# Shaping a nanobody against GpW

The target is GpW from Burkholderiales.

Target sequence: MAGITLETAQAQLTLYLSAEAKVLSGQSYEIAGRKWTRANLAEIQAGIDLWNNRVKQLTERAAGRGRARTVVVAG

Starting nanobody, numbered sequentially: EVQLVESGGGLVQTGGSLRLSCTASGSISSFLLLGWYRQVPGTQYELVAGIVFGDEIIYEDSVKGRFTISRDNAKNTLYLQMNSLKPEDTGMYYCAGRSLRGRPYSWGQGTQVTVSS

Backbone model:
């Protein structure tokens, strides 16, 4: 999580969603030289959950950080 | 749960075209992946085309250049334009997708596409 950009997390989520879509039909999908098959479905789905949570957290952090706040400060 | 209903299948000659539609009962923006699968009876399902989060599109190699997937978010409809159809494209076509609401893939009932020689 630390040091991961929103763009990177979105790209990873896309890779895992594509892998799930392919392996659900019995097809395979290749990521970084590794072939993923239906036998790897649980690992693929865990990756989807992980990266979706990271995208959610980074989106909320960016929204909180990206808002200019006008606050009345004492002093 | 979002329901998916396909239409547009039929009988067509080799070289012909068909356009499939998939209408969702809710917003198609809620899907992280929404796409088309096909099955010839007695075989496994095959992902034909999909639209993934951020509008990335994937195609099965044998349909690239012939099929085009698209969506209309305002109409909650996913489309598959199928051109230059071949007999091997014959099968039942299903609209299917993944959301994050704790459900496995949502699947429609299917629409039959038959390509005669």
């Amino acid at each position: 999580m630390a040091g991961i950009t929103l763009e990177t997390a979105q790209a990873q989520l896309t890779l895992y969603l594509s892998a799930e879509a392919k392996v659900l039909s019995g097809q395979s999908y290749e990521i970084a030289g590794r072939k993923w098959t239906r036998a790897n479905l649980a690992e693929i789905q865990a990756g989807i959950d992980l990266w979706n949570n990271r995208v959610k957290q980074l989106t909320e952090r960016a929204a909180g950080r990206g808002r200019a706040r006008t606050v009345v400060v004492a002093g | 749960e979002v329901q998916l209903v396909e239409s547009g299948g039929g009988l067509v000659q080799t070289g012909g075209s068909l356009r499939l539609s998939c209408t969702a009962s809710g917003s198609i923006s809620s899907f992280l992946l929404l796409g088309w699968y096909r099955q010839v009876p007695g075989t496994q399902y095959e992902l034909v085309a999909g639209i993934v989060f951020g509008d990335e599109i994937i195609y099965e190699d044998s349909v690239k250049g012939r099929f085009t997937i698209s969506r209309d978010n305002a109409k909650n409809t996913l489309y598959l334009q199928m051109n230059s159809l071949k007999p091997e494209d014959t099968g039942m076509y299903y609209c299917a997708g993944r959301s994050l609401r704790g459900r496995p893939y949502s699947w429609g009932q299917g629409t039959q596409v038959t390509v005669s020689s």

Everything said here about structure and binding comes from computational prediction, not measurement.

## CDR3 and the target's Glu20

Is the candidate with R98H and L100T going to bind the target worse? No, it is predicted to bind about equally, so the starting design remains the current lead. The binder's Arg98 forms a salt bridge with target Glu20 and lies against Ile48. Histidine keeps both neighbours, substitutes a hydrogen bond for the bridge and also reaches Leu17. Binder position 100 only grazes target Asn52 with either side chain. Elsewhere, binder Leu32 gains contact while Leu33 and Leu47 lose some.

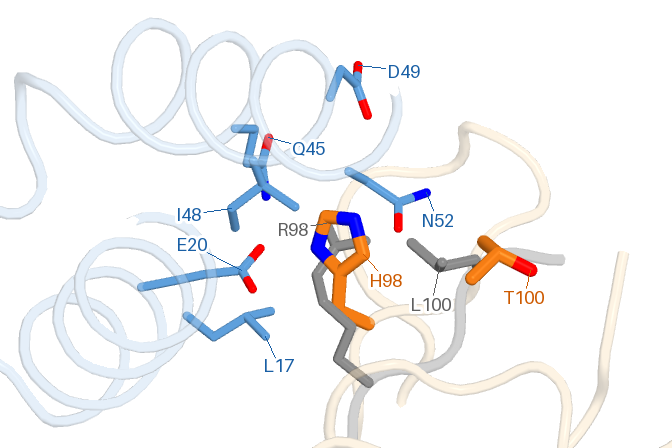
R98H and L100T, with old side chains gray, new ones orange and target residues, including Leu17, Glu20, Ile48 and Asn52, blue. These views use one predicted model apiece and draw its polar contacts as dashes; the discussion ignores those that don't recur across predictions.

## CDR2 and neighbouring CDR1

Is binding lost with Y59F? No, it is preserved in the prediction, and the current lead stays. The binder's Tyr59 only brushes target Lys22, and phenylalanine makes no steady contact, suggesting that the hydroxyl contributes little.

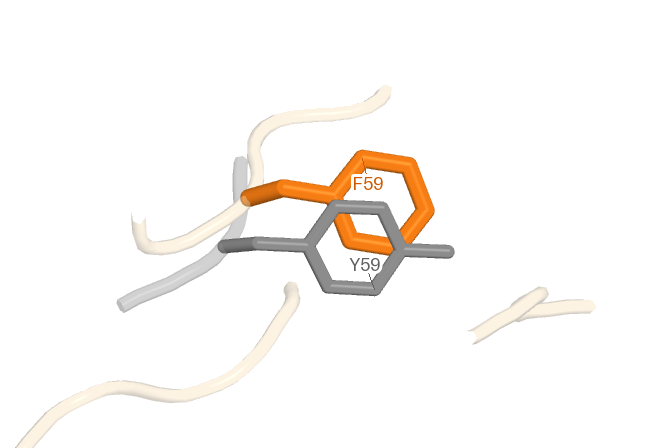
Y59F, with no target residue near enough to be drawn.

Is this binder improved by E56D? It appears not; predicted binding hardly changes, and the mutation is left behind. Both acidic side chains rest against target Thr14, so this contact seems to tolerate one carbon less.

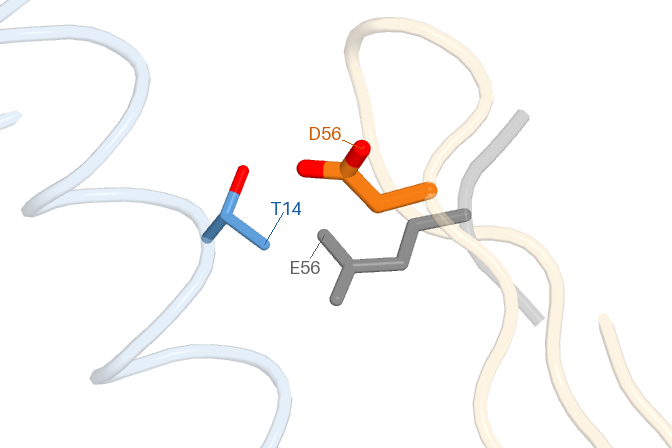
E56D beside target Thr14.

What would you predict for complex formation with L32Y, L33T and F53S? It is computed to be about unaffected, and the current lead stands. The nanobody does sit differently, however. Its residue 32 leaves target Leu17 to hydrogen-bond with Asp49 and Asn52, its Thr33 keeps Leu17 but loses Ala21, and its residue 53 trades contact with Gln10 for a hydrogen bond to Lys56. New polar contacts may offset the lost packing.

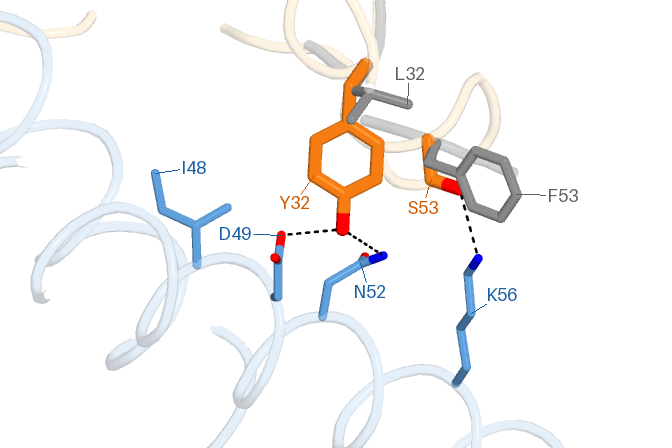
L32Y and F53S near target Asp49, Asn52 and Lys56, with the old binder overlaid on the new pose.

How would you characterise the effect of I58V? Unfavourable: predicted binding suffers, and the mutation is dropped. The binder's Ile58 sits against target Ser18, whereas the valine candidate cannot be placed reliably. Valine is just one carbon smaller, so reach may matter here.

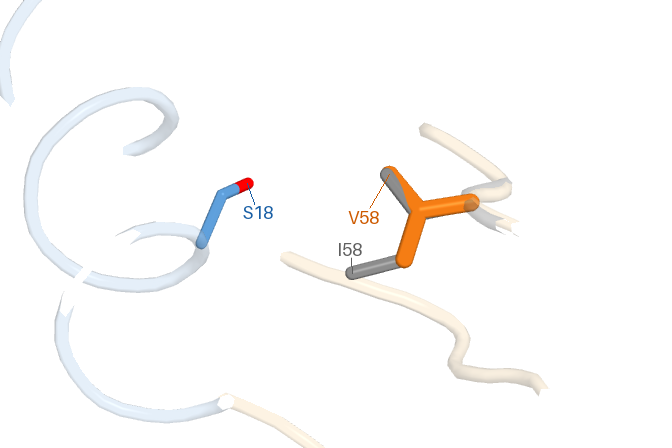
I58V beside target Ser18, with the candidate overlaid on the earlier pose.

## The loops along the target's helices

Is the R98N candidate going to bind worse? No, about equally in the prediction, so the current lead keeps arginine. Asparagine gives up the salt bridge and the contact with target Ile48, but hydrogen-bonds to Glu20. As with histidine, a polar partner for that carboxylate seems sufficient.

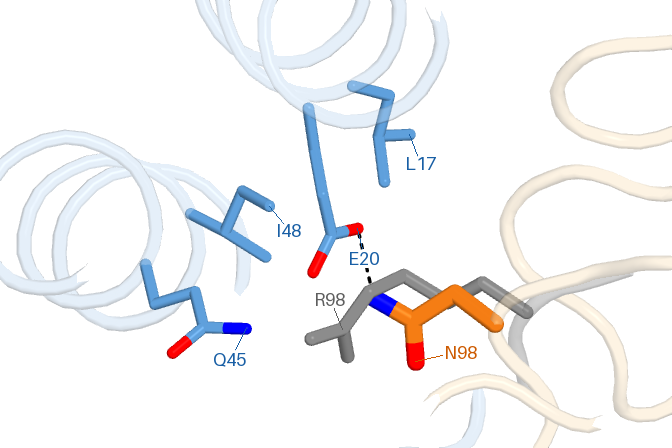
R98N among target Leu17, Glu20, Gln45 and Ile48.

Is binding lost with G54F? No, a gain is predicted, and this candidate becomes the current lead. The binder's Gly54 has no steady contact, while phenylalanine lays its ring against target Gln10, plausibly covering more of the helix. Other contacts adjust too: binder Leu32 reaches target Asn52 and binder Ile58 reaches Thr14, while binder Leu33 loses Ala21 and binder Leu47 loses Lys22 and Gln27.

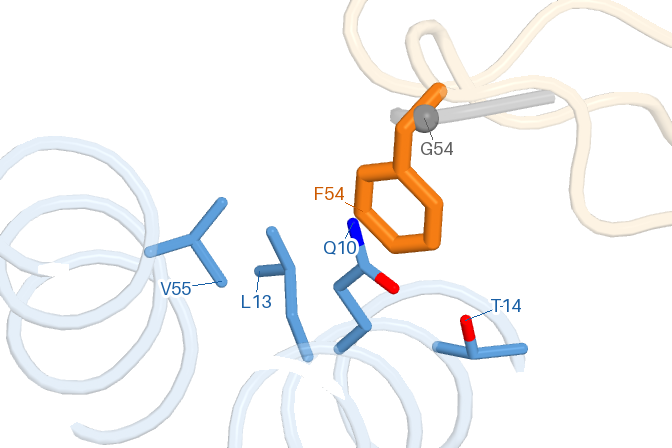
G54F near target Gln10, Leu13 and Thr14, with the old binder overlaid on the new pose.

Is this binder improved by L32W? It appears not; modelled binding worsens, and leucine stays. The binder's Leu32 fits against target Leu17 and Asn52, but with tryptophan no dependable arrangement emerges. The large indole may be hard to accommodate there.

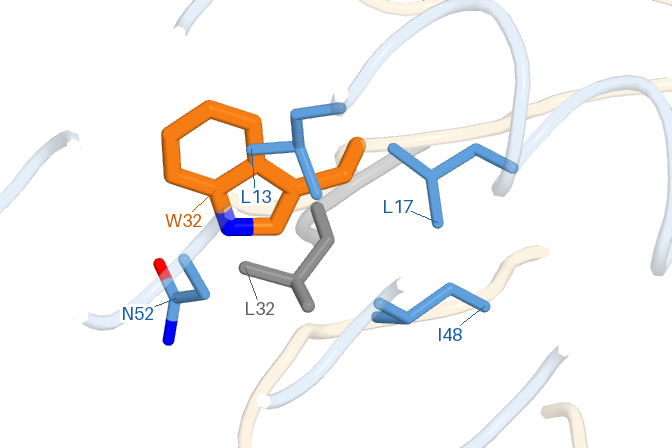
L32W among target Leu13, Leu17, Ile48 and Asn52.

What do you expect L33F and V52T to do to complex formation? It is predicted to be favoured, and both mutations join the current lead. The binder's Leu33 contacts only target Leu17, whereas phenylalanine spans Leu17 and Ala21. At binder position 52, valine's packing against Leu17 gives way to threonine's light touch on Thr14 and Leu17. Fuller coverage of a hydrophobic patch is a plausible explanation, though neither mutation is tested alone.

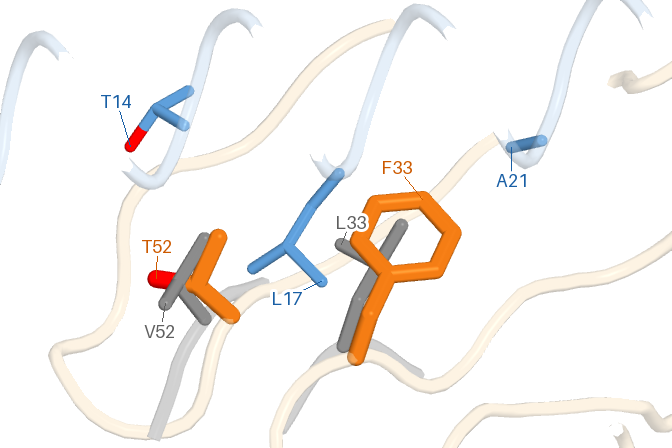
L33F and V52T facing target Thr14, Leu17 and Ala21.

How would you describe the effect of L32Y, I58F and Y105D? Strongly unfavourable: predicted binding suffers greatly, and the candidate is discarded. In the current lead, Leu32 meets target Leu17 and Asn52, Ile58 skims target Ser18, and Tyr105 covers target Glu20 and Leu24. The candidate has no trustworthy placement to inspect. Aspartate could repel Glu20 and the new rings could crowd the helices, but these effects cannot be separated.

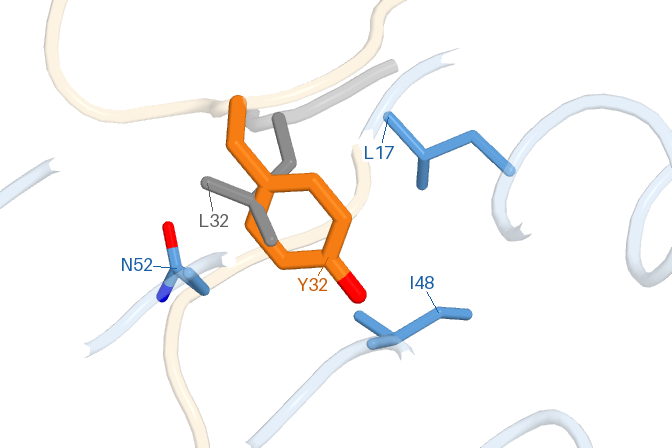
L32Y near target Leu17, Ile48 and Asn52.

## CDR1, CDR3 and the target's C-terminal tail

Is the candidate with S30R, L34M and G102R going to bind worse? No, it is predicted to bind better, and all three mutations enter the current lead. The binder's Arg30 just reaches target Gly75, where serine has no steady contact. Binder positions 34 and 102 have no lasting contact before or after. These contacts do not explain the gain.

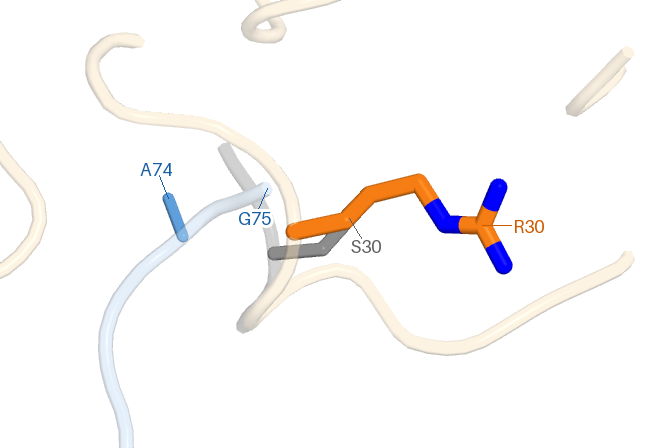
S30R near target Ala74 and Gly75.

Is binding lost with L32P and R98T? Yes, predicted binding declines sharply, and neither is kept. The current lead's Leu32 touches target Leu17, Asn52 and Ala74, and its Arg98 pairs with Glu20, but the candidate finds no convincing position. Proline may distort CDR1, and threonine may be too short to reach Glu20 as asparagine does.

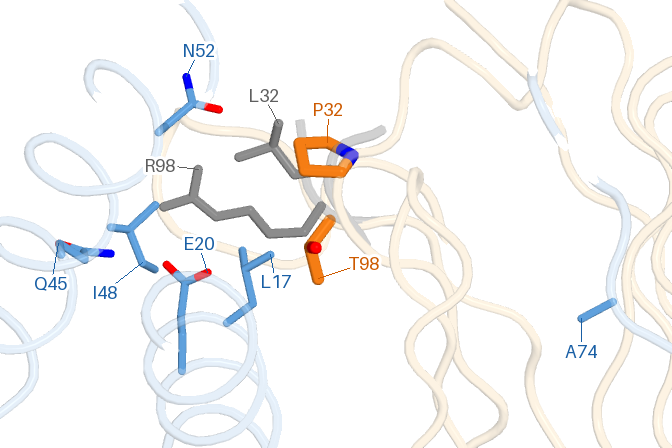
R98T and L32P near target Leu17, Glu20, Ile48, Asn52 and Ala74.

## The helical face from Gln10 to Leu24

Is this binder improved by F33I and R98W? It appears not; predicted binding becomes far worse, and the current lead stands. The nanobody adopts another pose. Its residue 33 moves from target Leu17 and Ala21 to Leu15 and Tyr16, while its residue 98 leaves Glu20 and Ile48 for Gln12 and Trp51. The new packing apparently fails to replace the hydrophobic patch and salt bridge.

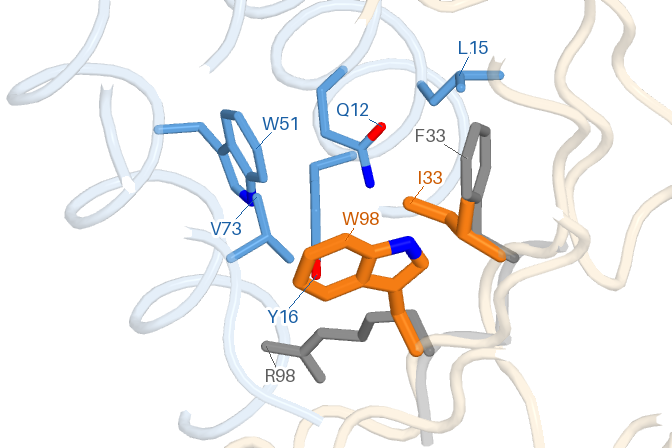
R98W and F33I near target Gln12, Leu15, Tyr16 and Trp51, with the old binder overlaid on the new pose.

What would you predict for F33L, L100H and Y105F? Complex formation is predicted to be disfavoured, so none is carried forward. Binder Leu33 keeps target Leu17 but loses Ala21, and binder His100 remains marginal, grazing Asn52. Binder Phe105 keeps target Leu24 but exchanges Glu20 for Ala21, while binder Ile58 gains Thr14. The smaller residue at 33 or the missing hydroxyl at 105 could each contribute.

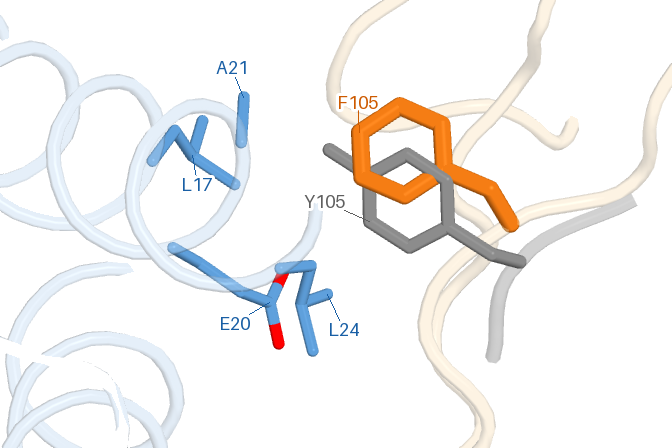
Y105F among target Leu17, Glu20, Ala21 and Leu24.

How would you characterise the effect of S29T and R98Y? Unfavourable: computed binding suffers, and the current lead stays. Binder Thr29 loses serine's faint contacts with the target's tail, and Tyr98 leaves target Glu20 and Ile48 for Ala21 and Leu24. As the pose shifts, CDR2 gains some packing, but binder Tyr45 loses its backbone hydrogen bond to target Ser25, binder Leu47 loses Ala21, and binder Tyr105 loses Glu20. Together with the tryptophan candidate, this suggests that a large aromatic at 98 displaces the interface, although neither substitution is isolated.

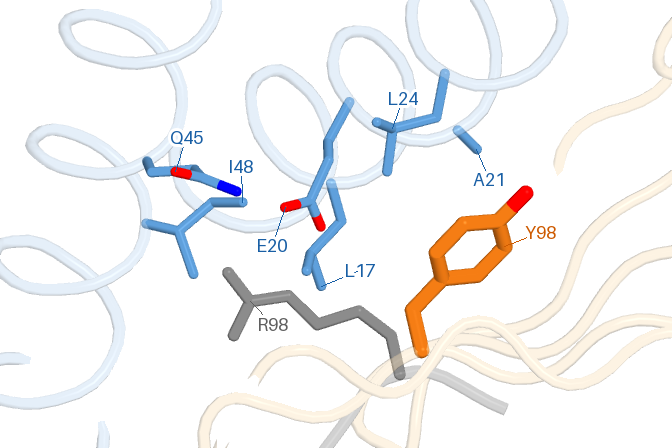
R98Y near target Glu20, Ala21, Leu24 and Ile48.

Is the candidate with R30S and F54S going to bind worse? Yes, worse by prediction, and it is set aside. Binder Ser30 loses the light contact with target Gly75. The binder's Phe54 lies against target Gln10 and Leu13, whereas serine merely brushes Gln10 and Thr14. This fits the earlier benefit of G54F, though losing Arg30 may also count.

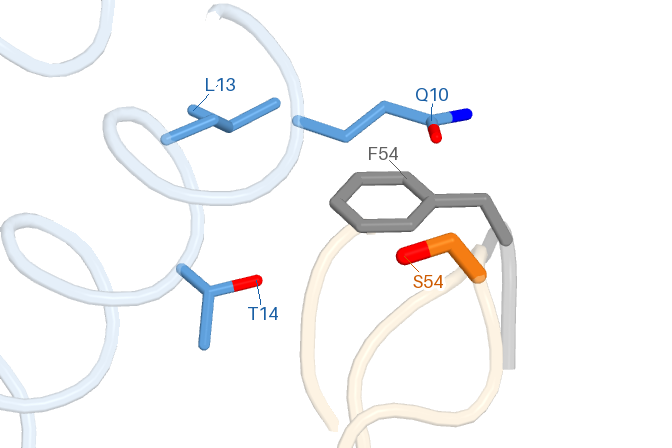
F54S beside target Gln10, Leu13 and Thr14.

## The whole interface

The best design carries S30R, L33F, L34M, V52T, G54F and G102R. It is predicted to bind far better than the start, with moderate confidence in its modelled interface.

Its sequence: EVQLVESGGGLVQTGGSLRLSCTASGSISRFLFMGWYRQVPGTQYELVAGITFFDEIIYEDSVKGRFTISRDNAKNTLYLQMNSLKPEDTGMYYCAGRSLRRRPYSWGQGTQVTVSS

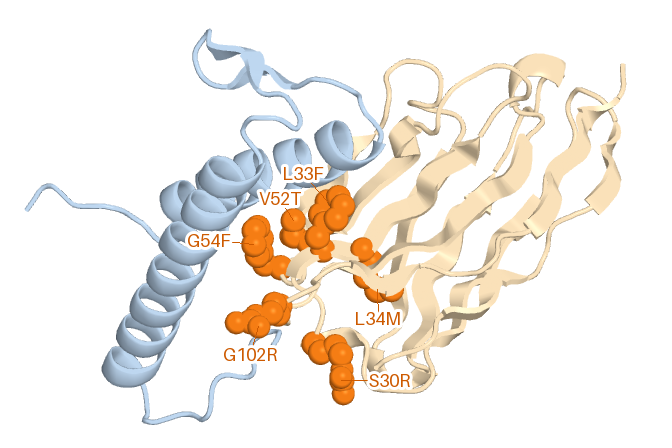
The final complex, with the target pale blue, the binder pale orange and side chains that differ from the start as orange spheres.

The predictions favour a binder that covers the target's helical face with hydrophobic side chains. The clearest case is binder Phe54 against target Gln10 and Leu13. Binder Phe33, introduced together with Thr52, covers target Leu17 and Ala21. Leucine suits binder position 32, beside target Leu17 and Asn52, and isoleucine suits position 58, beside target Ser18.

They also favour a polar partner for target Glu20 at binder position 98, where arginine, asparagine and histidine all appear to serve, with binder Tyr105 alongside covering Glu20 and Leu24. In the framework, binder Tyr37, Tyr45 and Leu47 hydrogen-bond to target Ala21, Ser25 and Gln27 respectively, and binder Glu60 forms a salt bridge with Lys22, though no mutation tests these positions.

The predictions argue against tryptophan at binder position 32 and valine at 58. More tentatively, because these mutations come in combinations, they discourage proline at 32, serine at 54, threonine or a large aromatic at 98, and replacing Phe33 or Tyr105.